User: How can a binder grip a surface where tyrosines and aliphatic side chains lie among charges of both signs and exposed loop backbone? The target is a thioredoxin-like fold domain-containing protein from Bacteroides.

Target sequence: MVEQNISSLLNQDVDRLKGMQILSLDSVVGETEKCVIVYIFNYYDCETCIDKGFEIVNLIDNSKKREYVKVIVSMFHEVTSTQKRNSYRGFIYKDKNDLIRKELRYIPTPVMIIVDNNCRIRDACIFEISQDKKQLDDFIKKCLSIDD

Starting minibinder: MSEEEEERLEELLKRIFEAEDPEELAELLKELKDIVMGSEKALEVFVRLLKEHYPLDPDQEMVQKDVQKILKNAAAMYKRREEEEEEEEEEEE

Predicted structure:
Amino acid sequence: MVEQNISSLLNQDVDRLKGMQILSLDSVVGETEKCVIVYIFNYYDCETCIDKGFEIVNLIDNSKKREYVKVIVSMFHEVTSTQKRNSYRGFIYKDKNDLIRKELRYIPTPVMIIVDNNCRIRDACIFEISQDKKQLDDFIKKCLSIDD
Amino acid sequence: MSEEEEERLEELLKRIFEAEDPEELAELLKELKDIVMGSEKALEVFVRLLKEHYPLDPDQEMVQKDVQKILKNAAAMYKRREEEEEEEEEEEE
Repeated sequence: MVEQNISSLLNQDVDRLKGMQILSLDSVVGETEKCVIVYIFNYYDCETCIDKGFEIVNLIDNSKKREYVKVIVSMFHEVTSTQKRNSYRGFIYKDKNDLIRKELRYIPTPVMIIVDNNCRIRDACIFEISQDKKQLDDFIKKCLSIDD
Repeated sequence: MSEEEEERLEELLKRIFEAEDPEELAELLKELKDIVMGSEKALEVFVRLLKEHYPLDPDQEMVQKDVQKILKNAAAMYKRREEEEEEEEEEEE
């Protein structure tokens, strides 16, 4: 009952994002000729979903690709407990005015995106409680092979 | 759920759609998430209120979509809990 009503209210399409350019990421991505993996989450996101994204960030870090991953919290808030819980020791960029999601007109979080050196989205994965495991596994493979 | 409690939920939703400061909005959305993850009855109330009073408005599209995402995730959590309880009962038999 509740699920059916909520589903009639939600319409999200990751494929819309492919090809979009995110100029607000320029300062986070920096000057590189390589693709970058960007993980964006919010304070109010489902903790299990946040933690799933960090599991992938840590997997990428451990695969000698740590220079390719950047983590951003949208709409500024304190992140210390989240970092500690997930054993993440890297820097978390703060998009306190939500500029990235505004430029995209909306993207649900937590989300992991692969962008090229022009900040153009090549692929994206939104983390949800009811996650399609095959799509997630395929996305992780893309992340791990980003510079192959 | 009491009429007073439902009025508090309605007031929270109103504040969410009126908030202009991102940090304030994040705190209100966190409160919404905590409430619906803790009460399926509250989830049902918010779903009804959103459907009846907050049709999609381009000027509020981002906030409305974030609210919908929070409610969808809570609904998915309750469905998963129900499925896990059914599996445990079958294993005990």

Advisor: It has to cover the greasy patches while giving buried polar groups partners. The structures discussed here are computed, and so are the binding outcomes; nothing is measured.

User: What does K30E+V47I do? Binder Lys30 rests on target Tyr43 and Tyr44, and Val47 on target Asn5 and Ile6.

Advisor: This mutant is predicted to bind far worse than the start. It finds no reliable placement, so contacts cannot explain the loss.

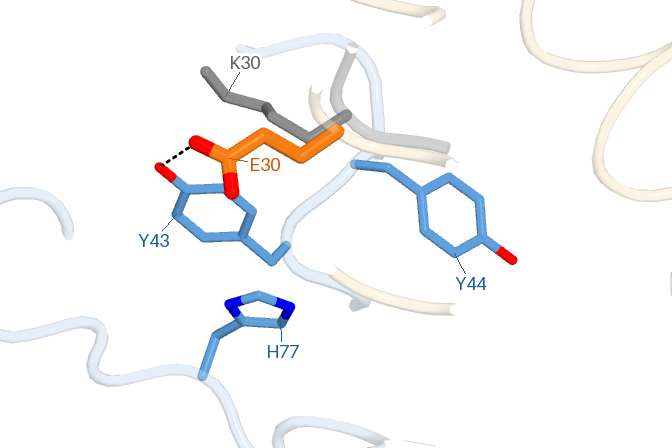
K30E near target Tyr43, Tyr44 and His77, with the old side chain gray, the new orange and target residues blue. Only one of the repeated predictions is pictured each time, with dashes for its possible hydrogen bonds; only those that persist from model to model count as bonds in the text.

User: And A26S+M77L? Ala26 sits against target Tyr44, while Met77 grazes target Ile129.

Advisor: The pair is predicted to impair binding severely. Both new residues keep those contacts, leaving the drop unexplained.

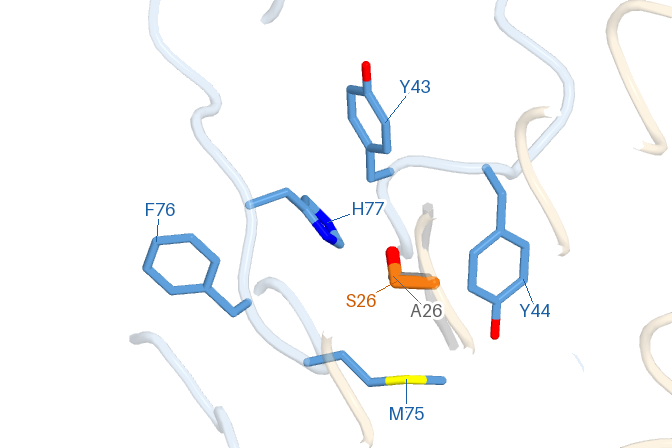
A26S beside target Tyr44 and Phe76.

User: What about K30Y+D66N? Lys30 covers the target's tyrosine pair; Asp66 hydrogen-bonds to target Tyr44 and Tyr106 and salt-bridges Arg101.

Advisor: It is predicted to bind much worse. Tyr30 retains the packing and Asn66 still bonds to target Tyr44, but the salt bridge disappears and the binder shifts. Losing the carboxylate may matter, though neither swap is isolated.

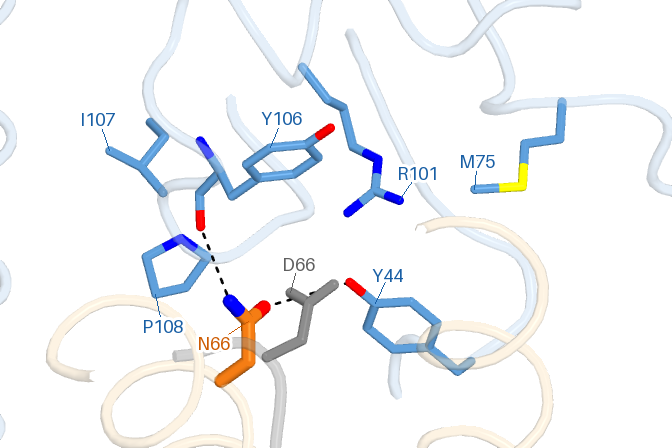
D66N among target Tyr44, Arg101 and Tyr106.

User: And M62R+K69N? Met62 touches target Arg101, Lys102 and Tyr106. Lys69 salt-bridges target Asp45, touches Pro108 and hydrogen-bonds to Thr109.

Advisor: Together they are predicted to improve binding, making this the current lead, on which further swaps build. Arg62 lies along target Lys102, Arg105 and Tyr106 despite the like charges. Asn69 keeps only the bond to target Thr109's backbone, and binder Asn73 gains one to target Ile129's. A shorter side chain at 69 may seat the helix better, but either swap could be responsible.

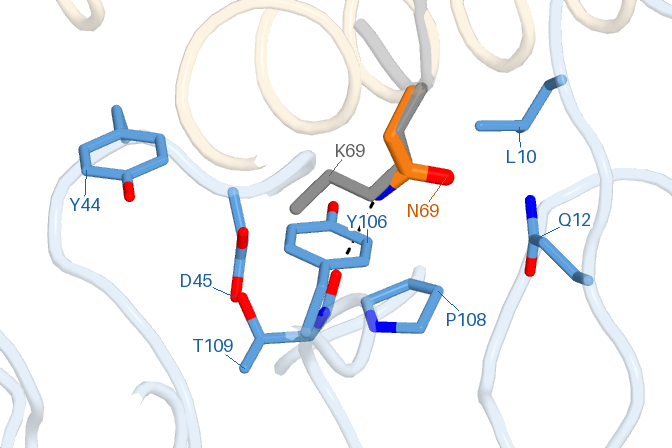
K69N near target Asp45, Pro108 and Thr109.

User: How does K30V+N73H compare? Lys30 meets target Tyr43 and Tyr44; Asn73 holds target Ile129's backbone.

Advisor: It is predicted to bind far worse than the current lead. Val30 keeps both tyrosines, but His73 trades its bond for contact with target Cys46. The ring probably cannot reproduce the amide's geometry.

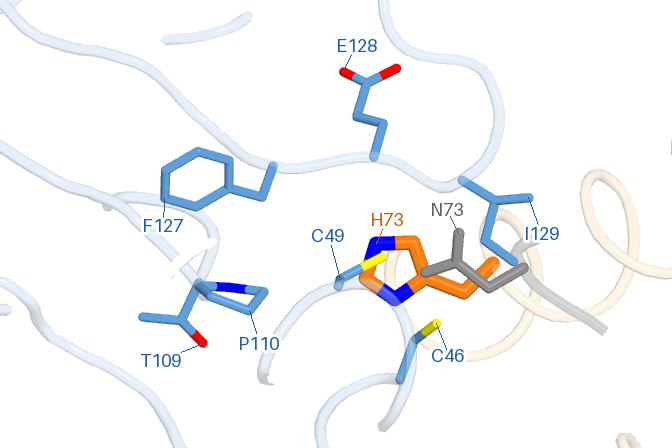
N73H near target Cys46 and Ile129.

User: What of K30D+K65R+Q68R? Lys30 lies on the tyrosine pair, Lys65 on target Leu10 and Tyr106, and Gln68 on target Leu9 and Leu10.

Advisor: These swaps are predicted to impair binding greatly. Asp30 hydrogen-bonds to target Tyr44 and His77, Arg65 bonds to target Tyr106's backbone, and Arg68 moves to target Ile6. The binder shifts and its Ala26 loses aromatic packing, which the new bonds apparently cannot repay.

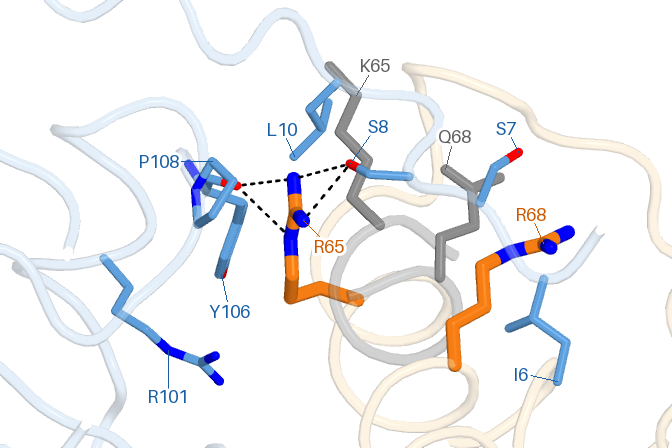
K65R+Q68R with target Ile6, Leu10 and Tyr106.

User: And K33R+R62F+K65E? Lys33 skims target Tyr44, Asp45 and Glu47; Arg62 and Lys65 both lean on target Tyr106.

Advisor: This mutant is predicted to bind much worse, with no dependable pose. Which swap does the damage is unclear.

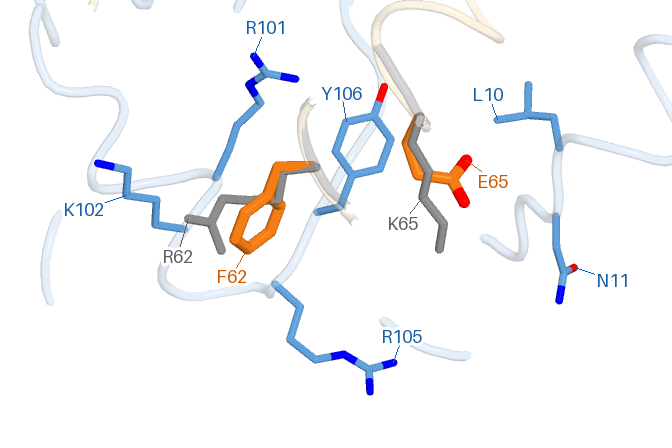
R62F+K65E overlaid on the current lead's pose, near target Lys102 and Tyr106.

User: What about N73W+A76S? Both old residues contact target Ile129.

Advisor: The pair is predicted to impair binding sharply. Trp73 spreads over target Asp45, Cys46 and Ile129 without the backbone bond, while Ser76 hardly reaches Ile129. As with histidine, ring packing seems a poor substitute for asparagine's hydrogen bond.

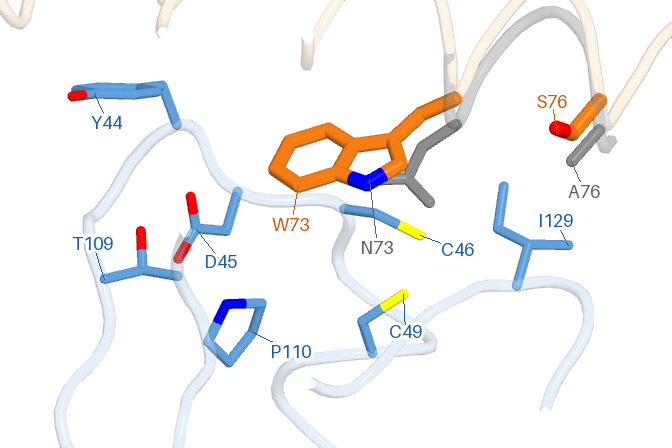
N73W+A76S near target Asp45, Cys46 and Ile129.

User: And L43D+I70V+A75K? Leu43 touches target Val2, Ile70 target Tyr44, and Ala75 target Val2 and Glu3.

Advisor: It is predicted to bind far worse. Val70 keeps its partner, but Asp43 and Lys75 make no lasting contact. Charged groups plausibly suit the target's greasy Val2 poorly.

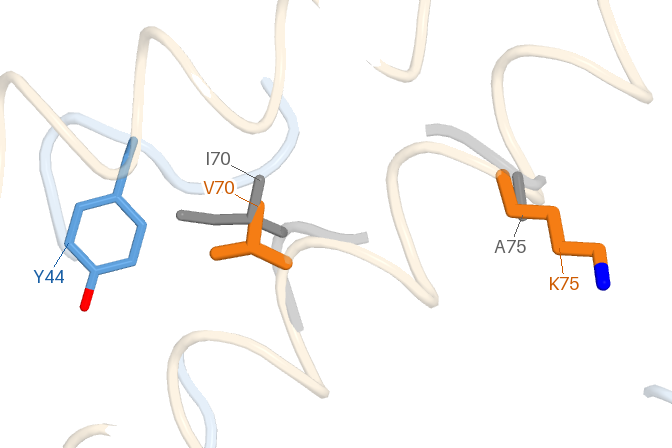
I70V+A75K with target Tyr44, the old binder overlaid on the new pose.

User: How about L71Y+A75Q? Leu71 rests on target Ile6, and Ala75 on target Val2 and Glu3.

Advisor: This combination is predicted to impair binding heavily. The binder shifts, and both new residues merely brush target Glu3, suggesting little room for larger side chains against this target helix.

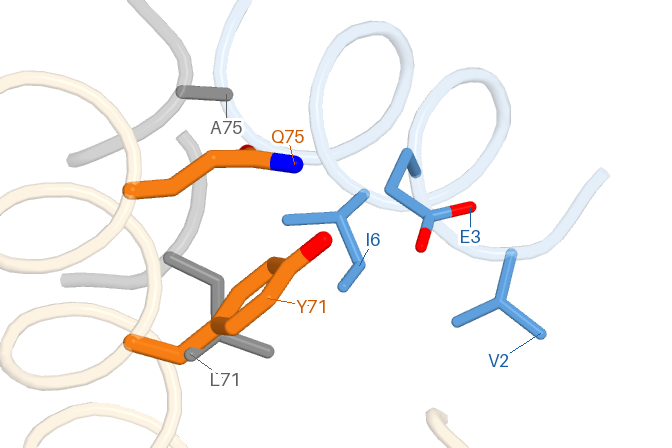
L71Y+A75Q beside target Val2, Glu3 and Ile6.

User: And K65S+K72E+K79P? Lys65 contacts target Leu10 and Tyr106; Lys72 and Lys79 salt-bridge target Glu128 and Glu3, respectively.

Advisor: The mutant is predicted to bind much worse. In a shifted pose, Ser65 and Glu72 bond to the target backbone at Tyr106 and Ser7, but both salt bridges vanish. Lost charge pairing probably contributes, and proline may distort the helix.

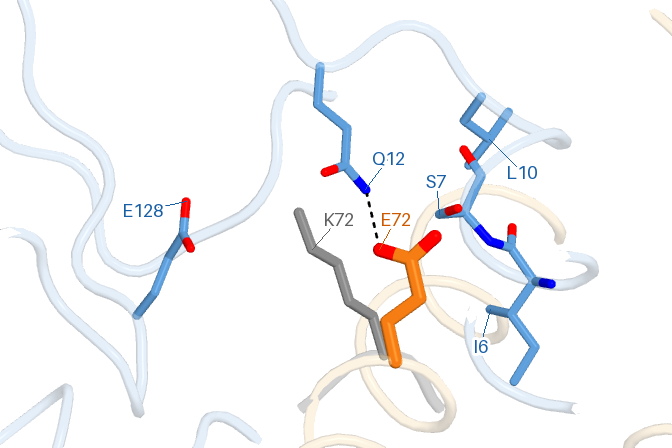
K72E near target Ile6, Ser7 and Glu128.

User: What about K30E+V47N+Q68R? Lys30 covers target Tyr43 and Tyr44, Val47 meets target Ile6, and Gln68 touches target Leu9 and Leu10.

Advisor: The trio is predicted to impair binding severely. No trustworthy pose emerges, so there are no new contacts to interpret.

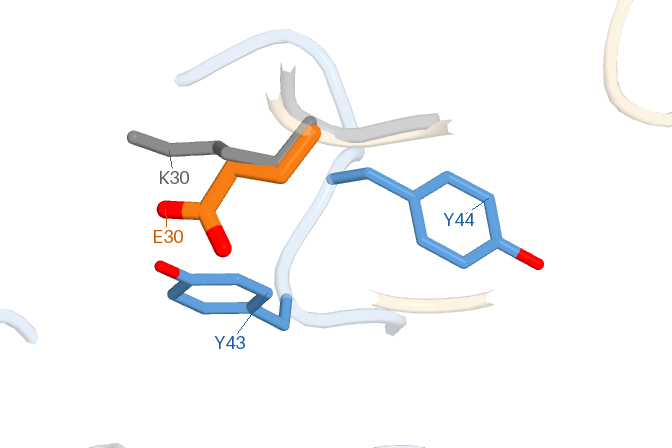
K30E overlaid on the current lead's pose, beside target Tyr43 and Tyr44.

User: What does P22N+V67I+M77L do? Pro22 lightly touches target Met75, Lys96 and Asn97, Val67 has no stable target partner, and Met77 grazes target Ile129.

Advisor: It is predicted to bind better and becomes the current lead. Asn22 nestles against target Met75 and bonds to Lys96's backbone, while binder Lys33 gains a salt bridge to target Glu47. Ile67 and Leu77 add no contacts, so the new amide is a plausible but unproven cause.

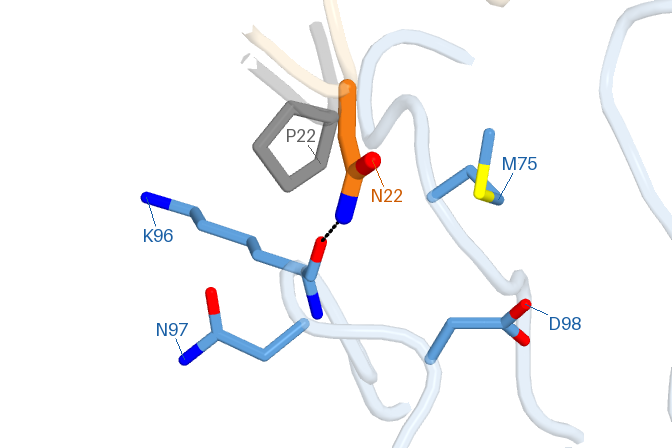
P22N near target Met75, Lys96 and Asn97.

User: And A26S+E52K? Ala26 rests on target Tyr44; Glu52 has no lasting target contact.

Advisor: Binding is predicted to stay about the same, so neither swap is kept. Ser26 still meets target Tyr44, and Lys52 finds no partner.

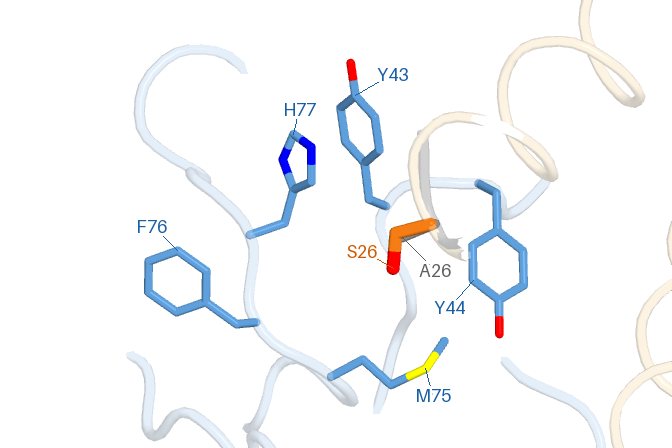
A26S near target Tyr43, Tyr44 and Phe76.

User: How about R80Q+E91D? Arg80 leans on target Ile129 and bonds to its backbone, while Glu91 holds nothing on the target.

Advisor: This mutant is predicted to bind about as well, and the current lead stands. Asp91 stays unpartnered, and Gln80 loses the packing but keeps the bond, suggesting arginine's charge is dispensable there.

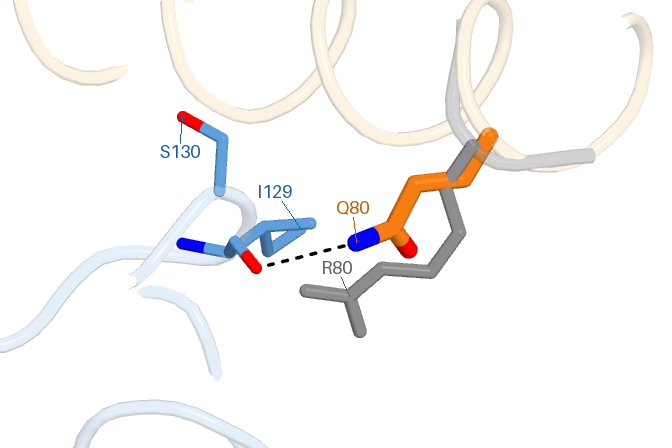
R80Q beside target Ile129 and Ser130.

User: And A26S+R80Q, where the old residues meet target Tyr44 and Ile129, respectively?

Advisor: Predicted binding is essentially unchanged, so the pair is not carried forward. Ser26 keeps its packing and Gln80 its backbone bond, which may suffice even though binder Val47 and Leu71 lose touch with target Ile6.

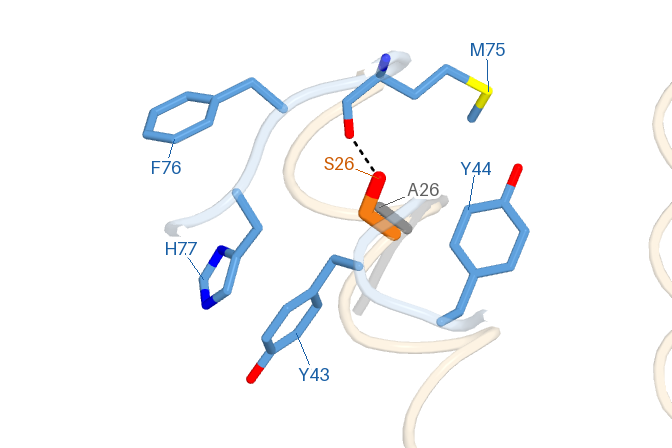
A26S with target Tyr44, Met75 and His77.

User: Which design is best overall, and what does this target want?

Advisor: The best carries P22N+M62R+V67I+K69N+M77L and is predicted to bind better than the start, with a confidently modelled interface.

Final sequence: MSEEEEERLEELLKRIFEAEDNEELAELLKELKDIVMGSEKALEVFVRLLKEHYPLDPDQERVQKDIQNILKNAAALYKRREEEEEEEEEEEE

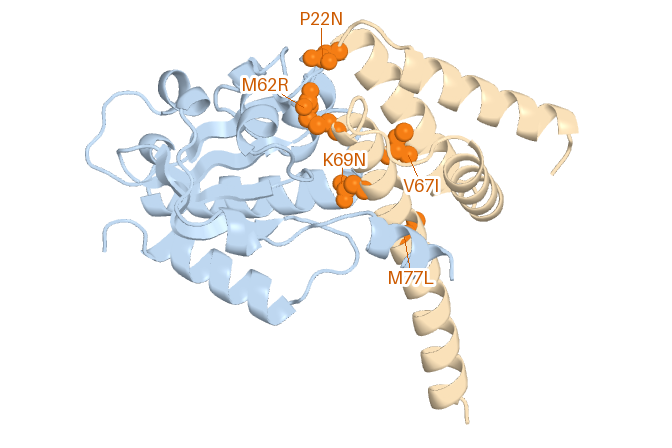
The final complex, target pale blue and binder pale orange, with side chains that differ from the start as orange spheres.

The predictions favor binder Ala26, Leu29 and Lys30 packed around target Tyr44, with a carboxylate at 66 linking target Tyr44, Tyr106 and Arg101, and Arg62 and Lys65 lying against target Tyr106. They favor asparagines at 22, 69 and 73 for bonding to target loop backbone, aliphatic residues at 47 and 71 against target Ile6, and a small one at 75. Lysines at 33, 72 and 79 pair with target Glu47, Glu128 and Glu3, while position 80 accepts arginine or glutamine.

They disfavor rings at 73, bulk or charge facing target Val2 and Ile6, replacing Lys30 or Lys65, and giving up the salt bridges at 66, 72 and 79. Every mutant combines swaps, so these preferences remain inferences.